Client: What surface does this 72-residue minibinder cover on its target, the bacterial ribosome maturation factor RimM?

Consultant: It lies across strands and loops near the target's C-terminus, where hydrophobic side chains mix with acidic ones. The structures and binding outcomes here are all computer predictions, not measurements.

Client: The target sequence is: MRGGFGFVKMTKTQRIPLAKIASPHGVKGLVKIFPFGEDIELLESMDVYADDTPVKITLKNALGKFILAEIDIIQSREDAEKWSGTELCVDQDALPAIDEDDTYYYHDLIGLKAADETGQEIGSVIAVDNYGAGDLLEIRKNSGEKFLLPFTDEHVPTVDIEAGTVTIIPMEEL

The starting binder is: MSKEVYYYFEKAKEAGYDFSNPEKFVEKMLKDPNSLAFVLLVLALGGNIDKIKKMSKKELVELVKKVNKKFQ

Computed backbone of the complex, before any changes:
Amino acid sequence: MRGGFGFVKMTKTQRIPLAKIASPHGVKGLVKIFPFGEDIELLESMDVYADDTPVKITLKNALGKFILAEIDIIQSREDAEKWSGTELCVDQDALPAIDEDDTYYYHDLIGLKAADETGQEIGSVIAVDNYGAGDLLEIRKNSGEKFLLPFTDEHVPTVDIEAGTVTIIPMEEL
Amino acid sequence: MSKEVYYYFEKAKEAGYDFSNPEKFVEKMLKDPNSLAFVLLVLALGGNIDKIKKMSKKELVELVKKVNKKFQ
Repeated sequence: MRGGFGFVKMTKTQRIPLAKIASPHGVKGLVKIFPFGEDIELLESMDVYADDTPVKITLKNALGKFILAEIDIIQSREDAEKWSGTELCVDQDALPAIDEDDTYYYHDLIGLKAADETGQEIGSVIAVDNYGAGDLLEIRKNSGEKFLLPFTDEHVPTVDIEAGTVTIIPMEEL
Repeated sequence: MSKEVYYYFEKAKEAGYDFSNPEKFVEKMLKDPNSLAFVLLVLALGGNIDKIKKMSKKELVELVKKVNKKFQ
């Protein structure tokens, strides 16, 4: 259970992370940001927050799994180091409606109970990761062990946000 | 067999990992444990993150050899 946060508010307006400030890039205050999804351009067109601080972001060029960015409050390498690890969020109400059945925001997936095809609870989703080759769920089993699972129809046949569950088919070892 | 492991095998090759030299593969991977090579080997172990963290360099080399034999 423990996260740093208990139940803090009713869901009037919720901030949704779209990216993370990963690390400094150079000496002029550029940062590497890690996008959580493919809609990174929203960061330039929406009201964006680093924690609770409003920011303006200009995206530059891609650098592997990162995108280089200028952020108005980050003017030096020291500023970039201070803000490293911070998520870049938007208000949930400002996000475009998802119009595809197989598309989910990361925040909707984290916390779901993971169950096998018989309905037996195995664990919970604790993260969604992308290493440049597609989304993976990170699942903590009830035993405490952590597993990566590709987010594909073959291994995740059902996602039920309303029920708070995800059905998974584990991978086998080679 | 899982097509996902094969997919990551190809992506690791594209990222410059050399399966014909497993010792160098592992040395490169250990310098960047959040790499596509790390993901590949985790998935080859059925996704078990904790298991790969407990493996010796020798065991990792053998796993790279096993993956290469499977998919080359």

What happens with G47I/I49E in the binder?

Consultant: The modelled interface deteriorates sharply, leaving no reliable placement for the binder. Originally, binder loop residue G47 makes a backbone hydrogen bond with target L148, while I49 in helix 4 bonds to the K146 backbone and nestles against target E138, K146, F147 and L148. A branched side chain may distort the loop, and glutamate may be repelled by E138.

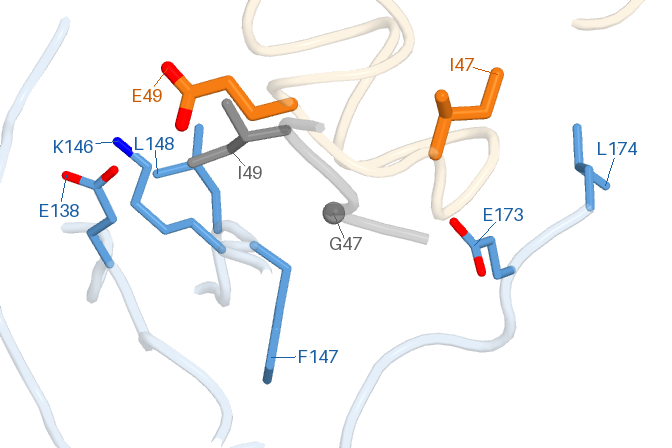
G47I/I49E near target E138, K146, F147 and L148, with old side chains gray, new ones orange and target residues blue. The close-ups each come from a single predicted structure, whose polar contacts are dashed; the text counts only contacts that most of the models share.

Client: How about L36F/K51R?

Consultant: The modelled interface deteriorates. In binder helix 3, F36 keeps leucine's contact with target Y131 and also reaches target G64. R51 in helix 4 preserves the salt bridge to target E173. However, binder Y7 loses its hydrogen bond to the target's A133 backbone, and binder L43 leaves target L136, suggesting a shifted fit.

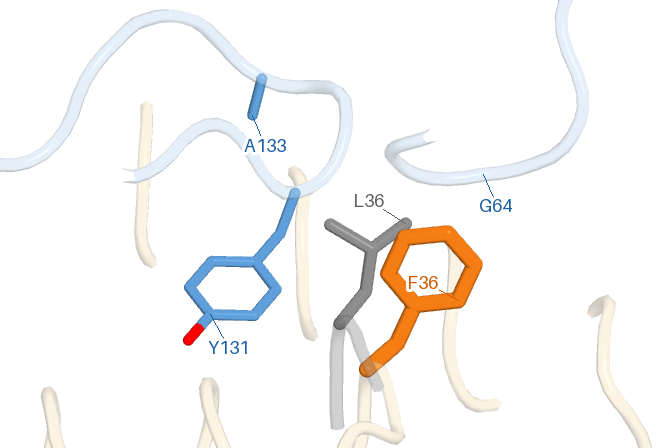
L36F beside target G64, Y131 and A133.

Client: And K51R/K66P?

Consultant: Here the modelled interface deteriorates severely, and no dependable pose emerges. Besides the K51 salt bridge, the starting binder uses K66 in helix 5 to touch target L174 and hydrogen-bond to its backbone. Proline cannot donate that bond and could kink the helix, making it the likelier culprit.

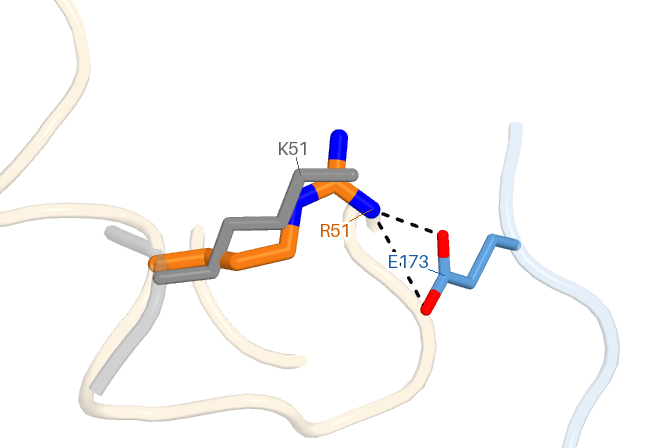
K51R beside target E173.

Client: What does L36E/N48D do?

Consultant: It makes the modelled interface deteriorate. Binder L36 rests on target Y131, and loop residue N48 on target F147; their acidic replacements only graze those rings. Carboxylates are plausibly poor partners for aromatic faces on an already acidic surface.

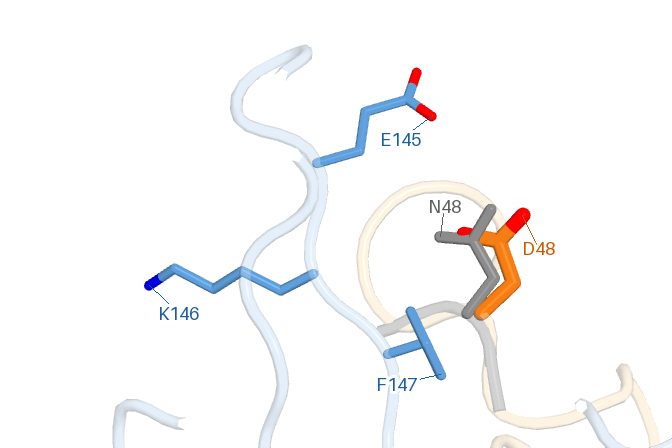
N48D near target E145, K146 and F147.

Client: What about S2K/A44L?

Consultant: The modelled interface deteriorates with this pair. Binder S2 in helix 1 brushes target M171, whereas K2 finds no lasting partner. L44 in helix 3 retains alanine's contact and backbone bond with target L174, so its bulk adds no new partner, while the binder's Y7 hydrogen bond disappears.

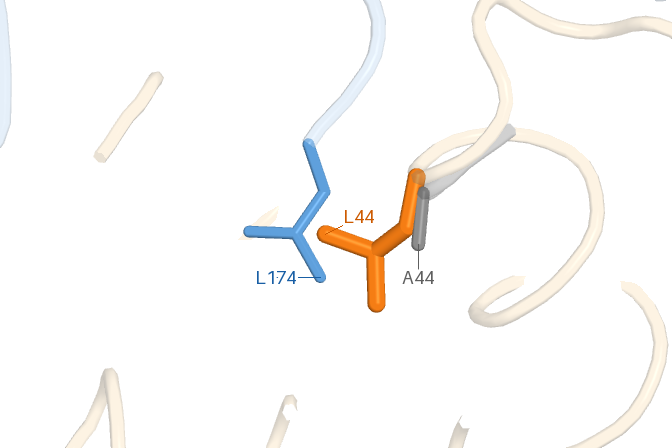
A44L beside target L174.

Client: And L43W/K51Y?

Consultant: The modelled interface deteriorates greatly. Binder L43 in helix 3 sits among target L136, L148, P150 and M171. Tryptophan keeps these neighbours and adds a hydrogen bond to the L148 backbone, but Y51 gives up the E173 salt bridge, and binder F71 leaves target L174. Crowding, the lost charge or both could be responsible.

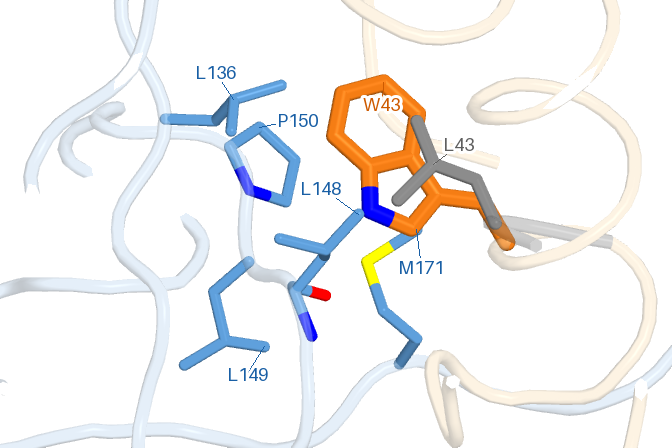
L43W among target L136, L148, P150 and M171.

Client: How does M1S/L40A fare?

Consultant: The modelled interface improves, making this the best design so far. Neither old residue has a steady target contact. Now the backbone of binder S1 hydrogen-bonds to target H155, while A40 in helix 3 still has no partner. In helix 1, Y8 gains contact with target L136 and K11 with target A133. Smaller side chains may let the helices settle closer.

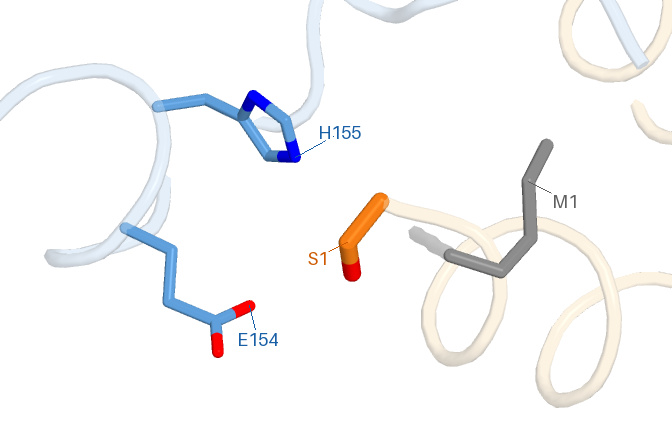
M1S near target E154 and H155.

Client: Building on that, what about Y8K/K11Q?

Consultant: The modelled interface deteriorates. Binder Y8 spans target A133 and L136; lysine bonds to the A133 backbone but abandons L136. Q11 still touches A133, while binder Y7 loses its hydrogen bond. The new polar contact seemingly cannot replace what is lost.

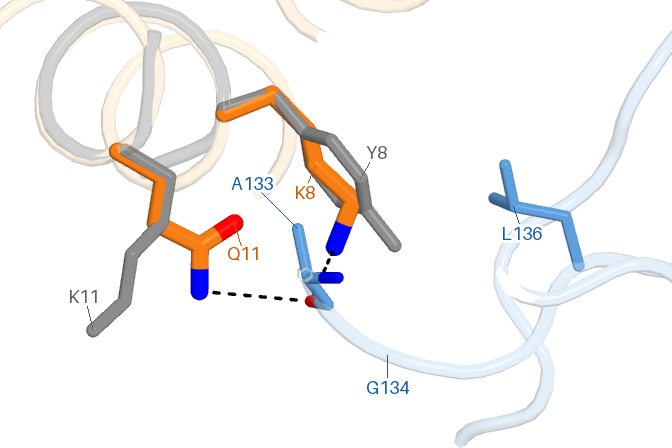
Y8K/K11Q near target A133, G134 and L136.

Client: And E4M/L36F?

Consultant: Again the modelled interface deteriorates. Binder E4 in helix 1 contacts target P150, H155 and M171, close to the like-charged E154. Methionine removes that repulsion but keeps only P150. F36 adds target G132 to its Y131 contact, yet binder L43 loses target L148. A polar side chain may suit position 4 better.

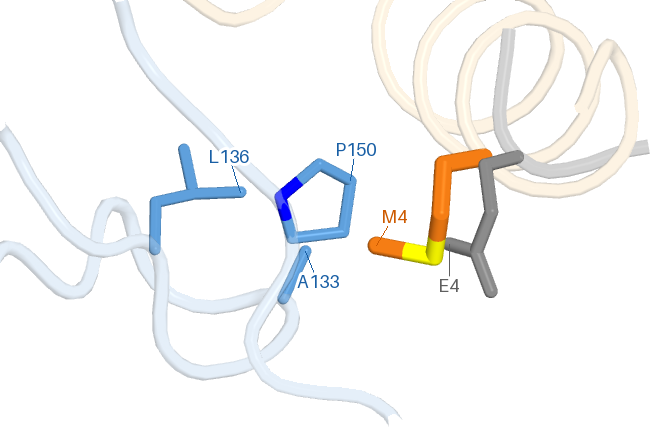
E4M near target A133, L136 and P150.

Client: What comes of G46E/G47Q?

Consultant: A steep deterioration of the modelled interface, with no trustworthy binding arrangement. Binder G46 skims target M171, E172 and E173, so glutamate would face like charges. G47 supplies the backbone bond to target L148, and the loop may need glycine's flexibility to make it.

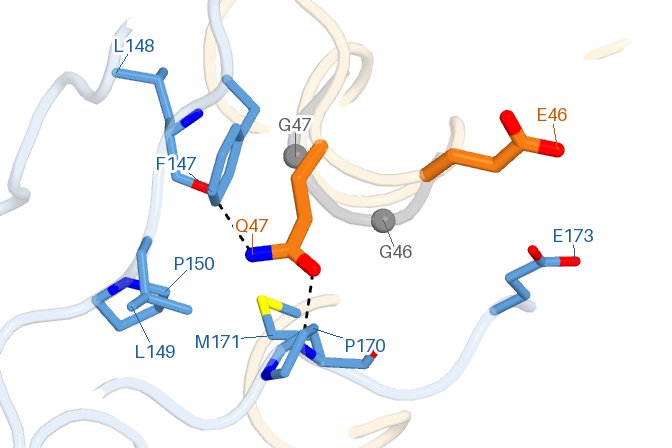
G46E/G47Q near target F147, L148, M171 and E173.

Client: How about K3R/K51R?

Consultant: The modelled interface is essentially unchanged, so neither mutation is kept. In binder helix 1, R3 forms a salt bridge to target E154 that lysine lacks, and R51 maintains the one to E173. Exposed salt bridges often contribute little, which may apply here.

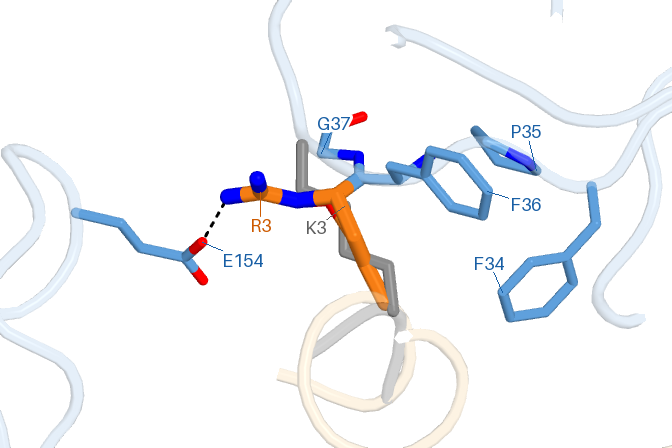
K3R near target F36, G37 and E154.

Client: And Y8F/A44W?

Consultant: With these, the modelled interface deteriorates. Binder F8 retains target A133 and L136 and adds G134; W44 keeps alanine's hold on target L174. But binder K66 loses its hydrogen bond to L174, and binder K70 its contact there. The large indole may crowd the target's tail.

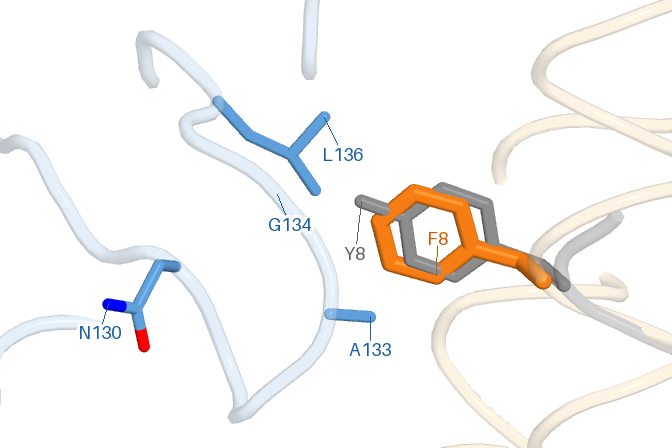
Y8F near target A133, G134 and L136.

Client: What does E4D/L45V give?

Consultant: An improvement in the modelled interface, and both mutations join the best design so far. Binder D4 gives up target M171 but stays against P150 and hydrogen-bonds to H155, despite the nearby E154. V45 in helix 3 touches target E173 as leucine does, and binder N48 regains target F147. The shorter acid may align better with the histidine, though either mutation could supply the gain.

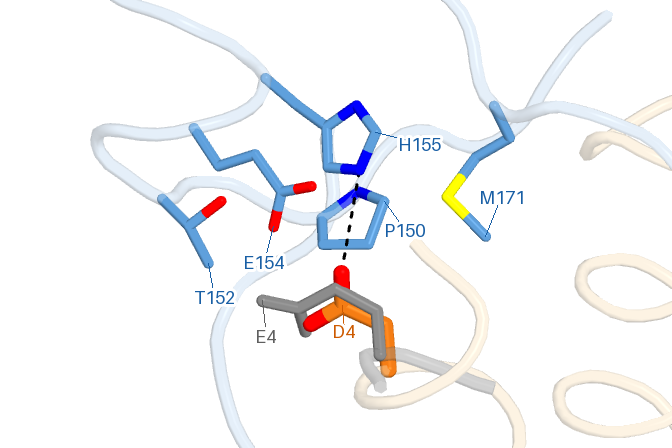
E4D near target P150, E154 and H155.

Client: From there, Y8L/G46A?

Consultant: The modelled interface deteriorates. Binder A46 meets target M171, E172 and E173 more fully than glycine, but L8 loses target L136 and scarcely reaches A133. Binder Y7's hydrogen bond and K11's contact with A133 also vanish. Leucine may be too short to replace the ring.

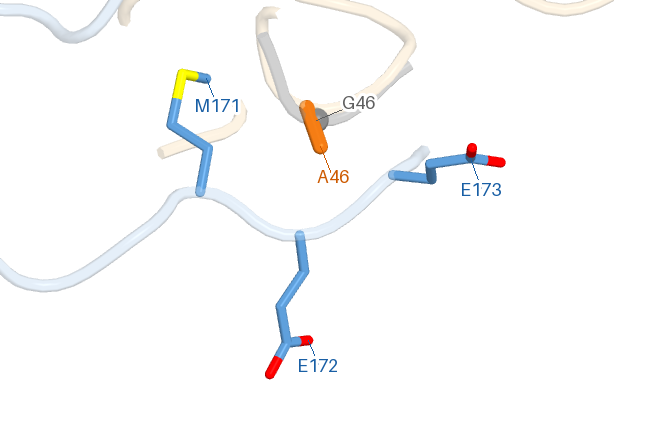
G46A beside target M171, E172 and E173.

Client: What about N34G/V39P?

Consultant: The modelled interface improves, and this variant becomes the best design so far. Binder loop position 34 only brushes target Y131, before and after. In helix 3, P39 drops valine's contact with target L148 but keeps Y131, which binder F38 now meets too. Proline near the helix's start may reshape it around that ring.

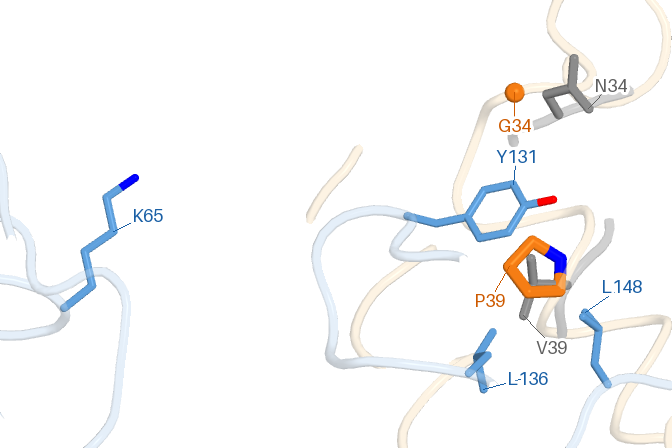
N34G/V39P near target Y131, L136 and L148.

Client: And L36N/V45L?

Consultant: The modelled interface deteriorates substantially. Binder N36 makes only glancing contact with target Y131 and A133, where leucine sits firmly on Y131. Position 45 skims target E173 either way, and binder V5 loses target L174. Reduced hydrophobic cover for Y131 is a plausible cause, though the restored L45 may contribute.

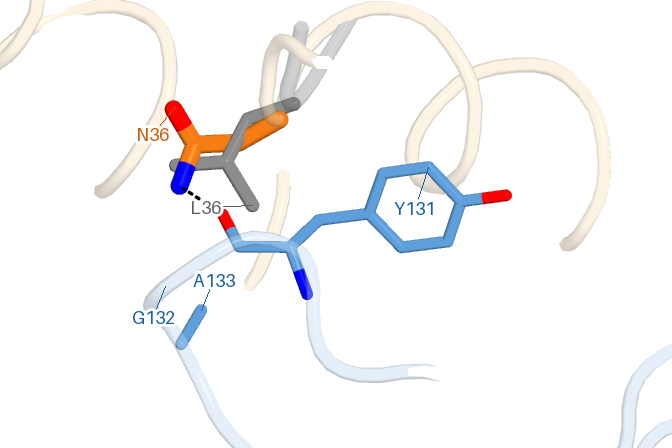
L36N near target Y131, G132 and A133.

Client: Which design comes out best overall?

Consultant: The one carrying M1S/E4D/N34G/V39P/L40A/L45V. Its modelled interface improves greatly over the start and is confidently predicted. Its sequence is: SSKDVYYYFEKAKEAGYDFSNPEKFVEKMLKDPGSLAFPALVLAVGGNIDKIKKMSKKELVELVKKVNKKFQ

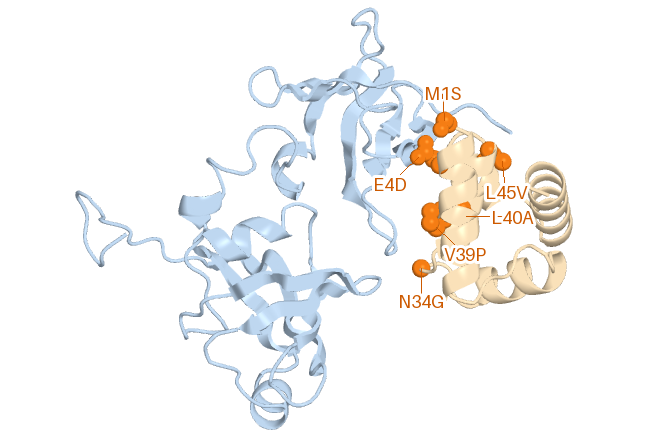
The final complex, with the target pale blue, the binder pale orange and side chains that differ from the start as orange spheres.

Client: So what does this target want from a binder?

Consultant: The predictions favor a hydrophobic centre flanked by backbone hydrogen bonds. Binder V42 and L43 cover target L148, with L43 extending to P150 and M171. Binder G47 and I49 pair with the target's strand at L148 and K146, apparently needing glycine and a hydrophobic side chain respectively. Binder L36, F38 and P39 gather around target Y131, while Y7 and Y8 hold the A133 loop.

At the edges, they favor small polar residues at binder positions 1 and 4 facing target H155, a positive charge at 51 facing E173, and A44, K66 and F71 around target L174.

They disfavor variants that replace binder G46, G47, L36 or Y8, enlarge L43 or A44, put acids at 48 or 49, or place proline at 66. Because the mutations come in pairs, each position's role remains an inference, and added contacts alone do not ensure better predicted binding.